# A helical minibinder against an ArnR1-like winged helix-turn-helix protein

The starting design is a 91-residue helical minibinder that rests on two parts of its target, an ArnR1-like winged helix-turn-helix domain-containing protein from a Candidatus Bathyarchaeota archaeon.

Target: MYTINISSFISGFLARSFKYRDRTTIVTDILKSISNSPFGKKKTQIMQSANLNYTQANRYIKLLIMNGFILITDTETYKITTKGLRFLQTVEQQKIRTRLM

Starting design: SEEERREREAKEVFKEELTKAVQARLGKEGTKLEILKAMKEILLDPEFLARVIAKLRKRGLPPDAVDQFQLMVLFETDRVEEEVEKAEAAQ

Predicted structure:
């Protein structure tokens, strides 16, 4: 077992060509599902609507909360934030511009 | 474009801050698994993200550019978590 230079490893890790399509689809499906419910959705409802297993749902919900796109309520439902709505609108506008080009 | 320039700038700040934070834990070198685990712990620390965002705002990035950056960090965090799982399973 050998060691590697941390700076070189991180630089190479972050420099790779990113294929975010699957992850972007997962995030937008979650946000769309939640935004359609004014009172929010429970985790199992999100899993069903976005076709996620338990591990995926826990990971993405955690990251979305951490980044401020959704929040959890007192009744353990998840609601979209203003930041989440702004992001969702931005993604939809990008899709429209790309199609017209 | 200005958006591409802002994206590159945000990525460089992120890379620099992440590298410094990992080096603070491990020094100059580590095994692949050690580096990935440290990256995971740092990326899941809300104070790290807040520190990077503060630096980006100080450099003049507007709110929508910061939102896009946060999504990139979300995707990178997910990718790091996957790589840790793969590396642990290979042991």
């Amino acid at each position: 077992m050998y060691t590697i230079n941390i700076s070189s490893f991180i630089s190479g890790f972050l420099a790779r060509s990113f294929k975010y399509r699957d992850r972007t689809t997962i995030v937008t499906d979650i946000l769309k599902s939640i935004s359609n419910s004014p009172f929010g959705k429970k985790k199992t409802q999100i899993m069903q609507s976005a076709n996620l297993n338990y591990t995926q749902a826990n990971r993405y919900i955690k990251l979305l909360i951490m980044n401020g796109f959704i929040l959890i309520t007192d009744t353990e439902t998840y609601k979209i934030t203003t930041k989440g709505l702004r992001f969702l609108q931005t993604v939809e506008q990008q899709k429209i511009r790309t199609r017209l080009m | 474009s200005e958006e591409e320039r802002r994206e590159r700038e945000a990525k460089e700040v992120f890379k620099e801050e992440l590298t410094k934070a990992v080096q603070a834990r491990l020094g100059k070198e580590g095994t692949k698994l050690e580096i990935l685990k440290a990256m995971k712990e740092i990326l899941l620390d809300p104070e790290f993200l807040a520190r990077v965002i503060a630096k980006l705002r100080k450099r003049g990035l507007p709110p929508d550019a910061v939102d896009q950056f946060q999504l990139m960090v979300l995707f990178e965090t997910d990718r790091v978590e996957e790589e840790v799982e793969k590396a642990e399973a290979a042991q």

Binder helices 1 and 2 and their connecting loop wrap the target's hydrophobic N-terminal segment, including Ile6, Phe9, Ile10, Phe13 and Leu14. Binder helix 4 crosses a second patch, around target Tyr60, Leu63, Phe69 and Phe87, and its acidic side chains meet the arginines and lysines nearby. The structures, and every gain, loss or tie described here, are computational estimates rather than measurements. Each mutant is made in the baseline, the best binder so far.

## Glu29→Thr and Gly30→Ala

Introduce these two loop mutations and you get no real shift in predicted binding. Thr29 still touches target Ile4 but loses the hydrogen bond to target Thr3. Ala30 keeps the backbone hydrogen bond to target Ile4 and adds a contact with target Ile6. Neither mutation is kept.

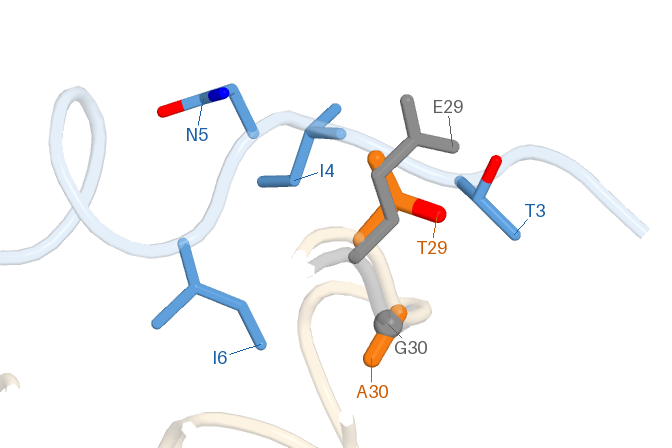
Glu29→Thr and Gly30→Ala beside target Thr3, Ile4 and Ile6, with old side chains gray, new ones orange and target residues blue. Here and below, any dashes link polar atoms that lie close in one sampled model; the text goes by what most predictions agree on, which may be fewer bonds.

## Pro63→Glu and Leu71→Val

This mutant is predicted to bind more tightly than the baseline. In helix 4, Pro63 has no steady partner, whereas Glu63 forms a salt bridge with target Arg86. Val71 lies against target Phe69 and Phe87, as the leucine does. The new charge pair may help, as may the smaller side chain's fit, but their effects cannot be separated. Both carry forward.

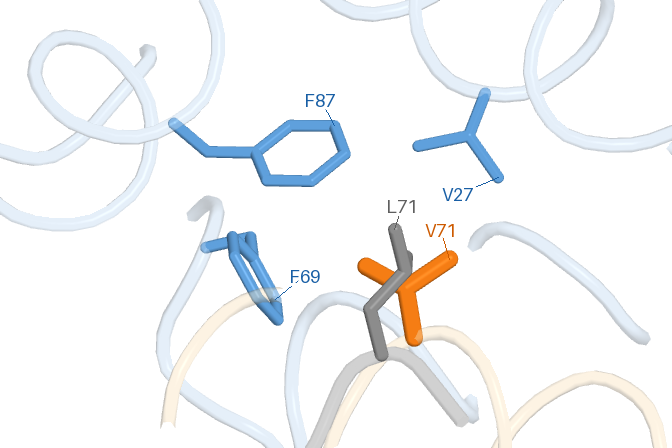
Leu71→Val with target Val27, Phe69 and Phe87.

## Phe14→Tyr and Glu85→Gln

For this pair, computed binding is lower. Tyr14 in helix 1 still meets target Leu14, but brings a hydroxyl to a greasy surface. Gln85 in helix 4 gives up the salt bridge to target Arg59, and binder Met39 and Glu76 lose hydrophobic contacts. Either mutation could be responsible, and both are dropped.

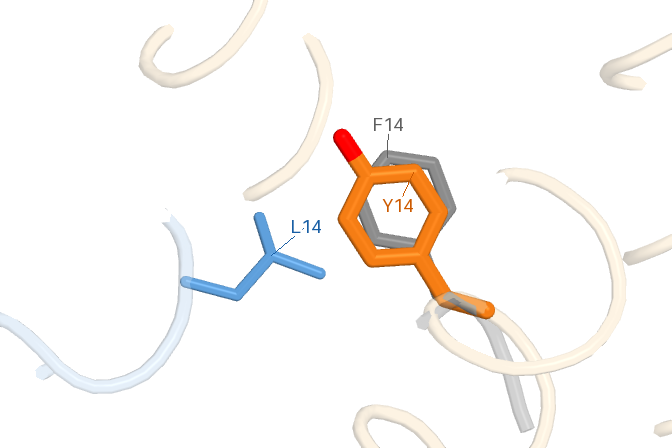
Phe14→Tyr next to target Leu14.

## Lys11→Gln

Engineered into the baseline, Lys11→Gln leaves predicted binding about the same. This helix 1 lysine hydrogen-bonds to target Ser17, while glutamine finds no lasting contact. The bond seems to be worth little, and the baseline stands.

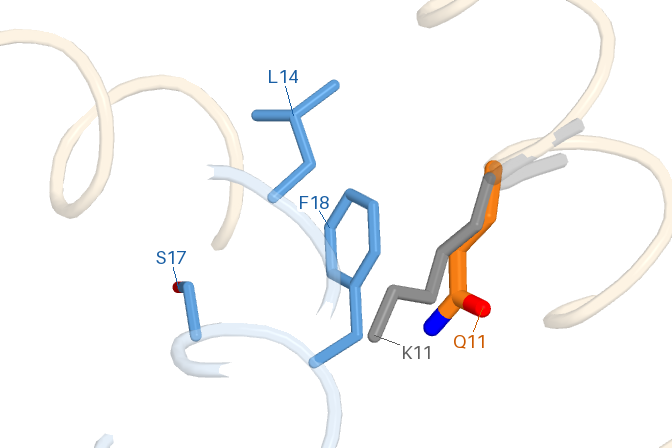
Lys11→Gln near target Leu14, Ser17 and Phe18.

## Lys28→His

Put histidine at loop position 28 and modelled binding hardly moves. The backbone hydrogen bond to target Ile6 gives way to a glancing contact, while binder Glu29 and Thr31 pick up target Asn5 and Met1, perhaps in compensation. Lys28 stays.

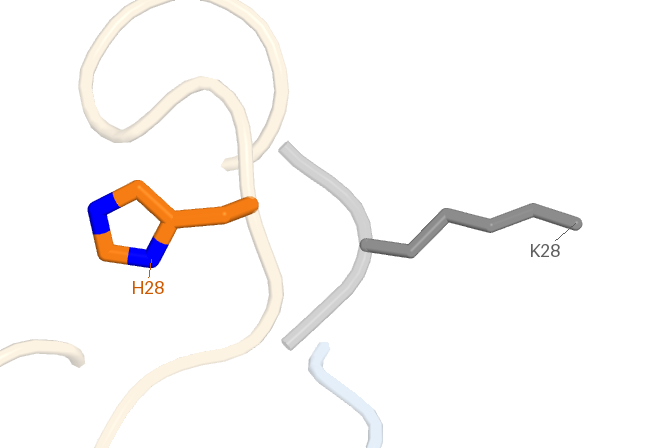
Lys28→His, with the old binder laid onto the new pose.

## Glu76→Ile and Val80→Phe

This helix 4 mutant is expected to bind about as tightly as the baseline. Glu76 touches target Leu14 and Tyr20 and hydrogen-bonds to target Ser17; Ile76 instead rests on target Ser17 and Phe18. Phe80, like the valine, contacts target Phe13. Binder Phe75 loses some packing and binder Asp78 loses its salt bridge to target Arg23, which may offset any gain. Neither mutation is adopted.

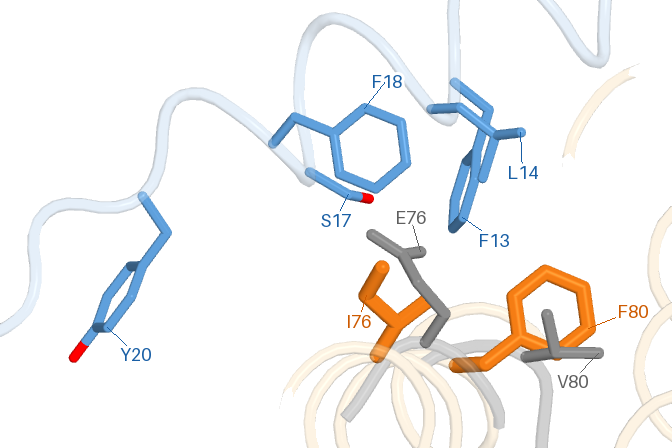
Glu76→Ile and Val80→Phe with target Phe13, Leu14, Ser17, Phe18 and Tyr20.

## Asp67→Glu and Glu81→Gln

With these helix 4 mutations, predicted binding falls. Asp67 pairs with both target Lys83 and Arg86, but the longer glutamate bridges only to the arginine, which binder Glu63 now lets go. Gln81 forfeits the salt bridge to target Lys62. The thinner charge network is a likely cause, and the pair is discarded.

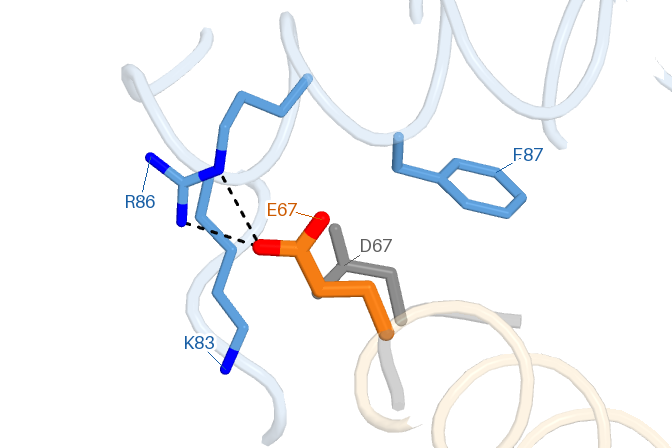
Asp67→Glu beside target Lys83, Arg86 and Phe87.

## Met72→Gln and Glu76→Val

Built into helix 4, these mutations tighten predicted binding. Met72 makes no consistent contact, but Gln72 reaches target Phe18. Val76 leaves target Ser17 and Tyr20 to sit against target Leu14 and Phe18. Binder Lys11 and Phe14 also close on that ring, so better burial of it is a plausible explanation. Since the Ile76 mutant only ties, a hydrophobic residue at 76 is no guarantee; its size or the accompanying mutation may matter. Both mutations join the baseline.

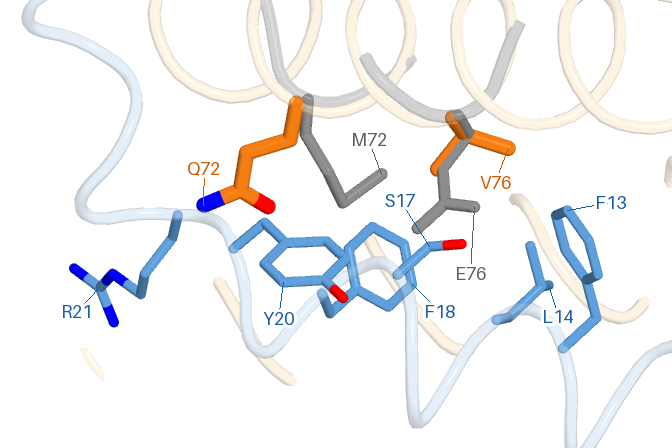
Met72→Gln and Glu76→Val with target Leu14, Ser17, Phe18 and Tyr20.

## Gly30→Ala

Introduce Gly30→Ala alone and computed binding is essentially unchanged. The backbone hydrogen bond to target Ile4 survives, and the added contact with target Ile6 is apparently too modest to matter. Glycine remains.

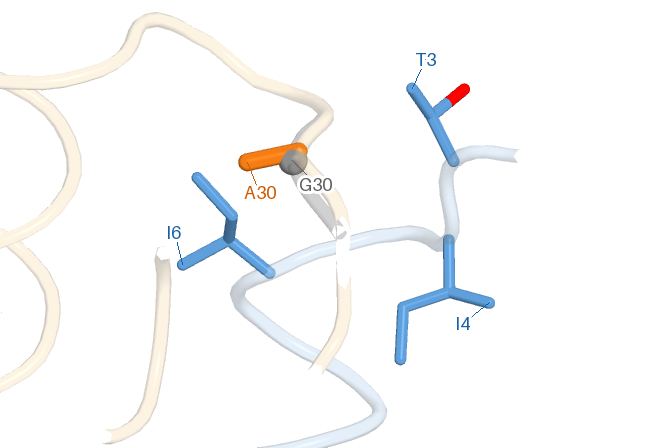
Gly30→Ala beside target Thr3, Ile4 and Ile6.

## Leu74→Met

The Met74 mutant is predicted to hold the target more tightly than the baseline does. Leu74, midway along helix 4, contacts target Tyr60, Leu63 and Leu64. Methionine keeps both leucines, leaves the tyrosine and extends to target Asn67 and Phe69. Meanwhile binder Asp78 gains packing and a hydrogen bond with target Tyr60.

Here the gain belongs to a single mutation. The longer, flexible side chain probably fits this patch better, enough to outweigh a new like-charge approach between binder Arg57 and target Lys83. Met74 is carried forward.

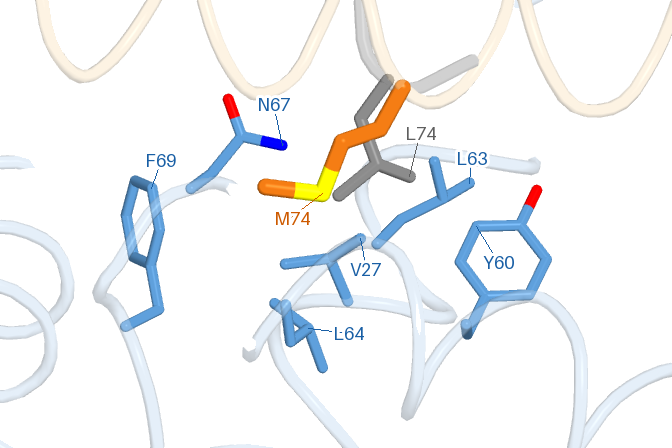
Leu74→Met among target Tyr60, Leu63, Leu64, Asn67 and Phe69.

## Gly30→Ala alongside Met74

For Gly30→Ala in this baseline, predicted binding is steady. Alanine again adds target Ile6 while keeping the backbone bond. Binder Val71 and Phe75 shuffle their contacts to no evident benefit, and the mutation is left out.

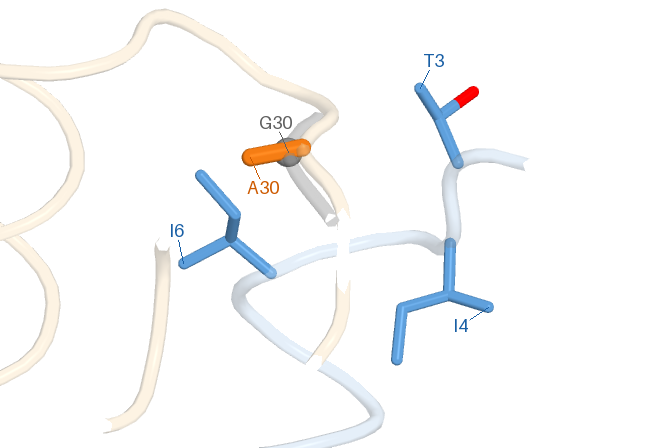
Gly30→Ala with target Thr3, Ile4 and Ile6.

## Val22→Ile and Asp78→Glu

Made together, these mutations preserve modelled binding. Ile22 in helix 1 covers the same target Ile6 and Ile10 as valine. Glu78 in helix 4 keeps the salt bridge to target Arg59 and still touches target Tyr60, though without the hydrogen bond. Both sites seem to accept an extra carbon, but the baseline is unchanged.

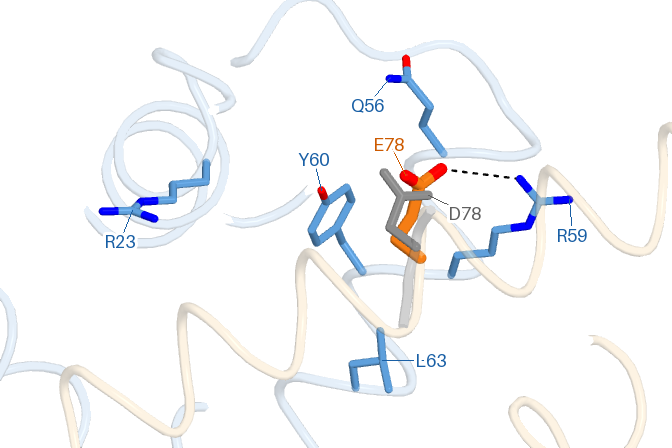
Asp78→Glu near target Arg23, Arg59 and Tyr60.

## Lys11→Gln and Phe75→Glu

Make these two mutations and you see no clear change in predicted binding. Position 11 touches target Phe18 either way. Phe75 in helix 4 lies against target Arg23, Thr24, Val27 and Tyr60, and glutamate trades all that for a salt bridge with target Arg21. The charge pair may compensate, or the ring may contribute less than its contacts suggest. Neither is retained.

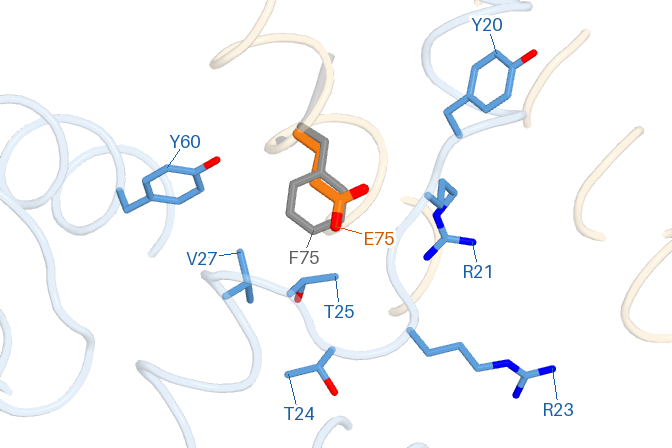
Phe75→Glu with target Arg21, Arg23, Thr24, Val27 and Tyr60.

## Leu26→Lys and Met39→Ile

This mutant roughly matches the baseline in computed binding. Lys26 in helix 1 only grazes target Ile6, where leucine packs against it. Ile39 in helix 2 keeps target Phe9 but loses target Ile10 and Phe13, and binder Glu63 loses its salt bridge. The contacts do not explain why this costs so little. The baseline stays.

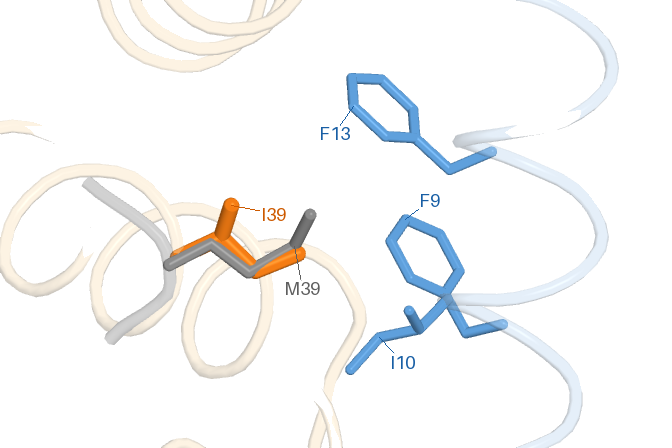
Met39→Ile beside target Phe9, Ile10 and Phe13.

## Phe14→Asn and Lys28→Phe

For this combination, predicted binding is far lower. Phe14 covers target Leu14 and Phe18, whereas the small, polar asparagine just brushes the latter. Binder Lys15 and Leu18 also lose their packing on that target helix, and Phe28 loses the backbone bond to target Ile6. Lys28→His sheds the same bond harmlessly, so suspicion falls on position 14, although a penalty from Phe28 cannot be excluded. Both are rejected.

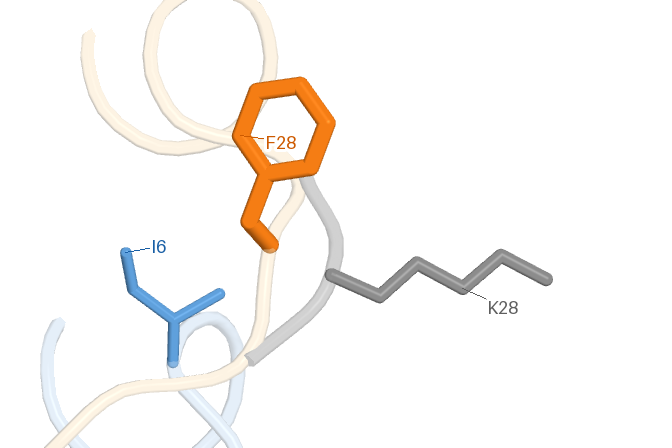
Lys28→Phe near target Ile6.

## Glu29→Thr

On its own, Glu29→Thr maintains predicted binding. Threonine stays against target Ile4 without the hydrogen bond to target Thr3, suggesting that this bond is dispensable. Glu29 is kept.

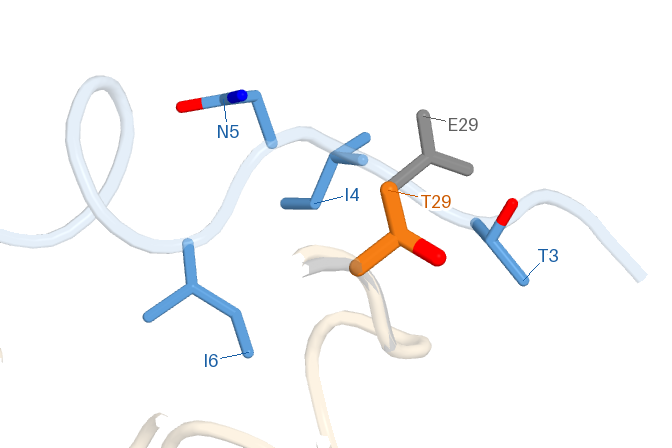
Glu29→Thr with target Thr3, Ile4, Asn5 and Ile6.

## Pro63→Glu, Leu71→Val, Met72→Gln, Leu74→Met and Glu76→Val together

The best design carries these five mutations, all in helix 4. It is predicted to bind far better than the starting design, with a confidently modelled interface.

Final design: SEEERREREAKEVFKEELTKAVQARLGKEGTKLEILKAMKEILLDPEFLARVIAKLRKRGLPEDAVDQFQVQVMFVTDRVEEEVEKAEAAQ

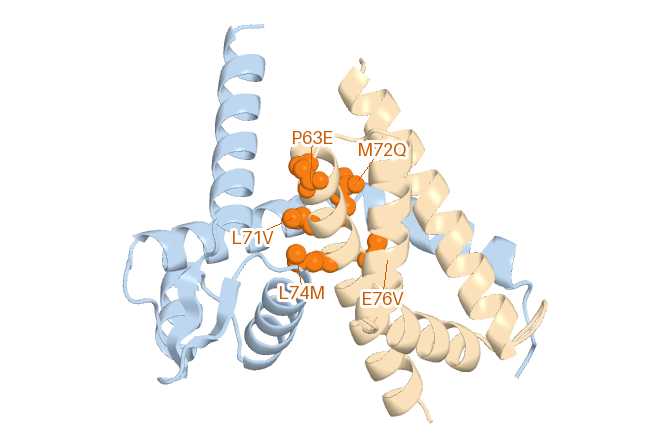
The final complex, with the target pale blue, the binder pale orange and the mutated side chains as orange spheres.

The predictions favor a binder that covers both hydrophobic surfaces of this target. Along the target's N-terminal helix, that means phenylalanine at binder position 14, with Gln72 and Val76 together helping to enclose target Phe18. On the second patch, they favor flexible methionine over leucine at binder position 74, beside a compact aliphatic residue at 71.

They also favor acidic side chains facing the target's basic residues: binder Glu63 and Asp67 toward target Arg86 and Lys83, and binder Asp78, Glu81 and Glu85 toward target Arg59 and Lys62. The changes to avoid are added polarity at binder position 14, phenylalanine at 28, a longer acid at 67 and loss of charge at 81 or 85, though each warning comes from a double mutant. The substitutions tried at binder positions 11, 22, 26, 29, 30, 39 and 75 appear tolerated but bring no predicted gain.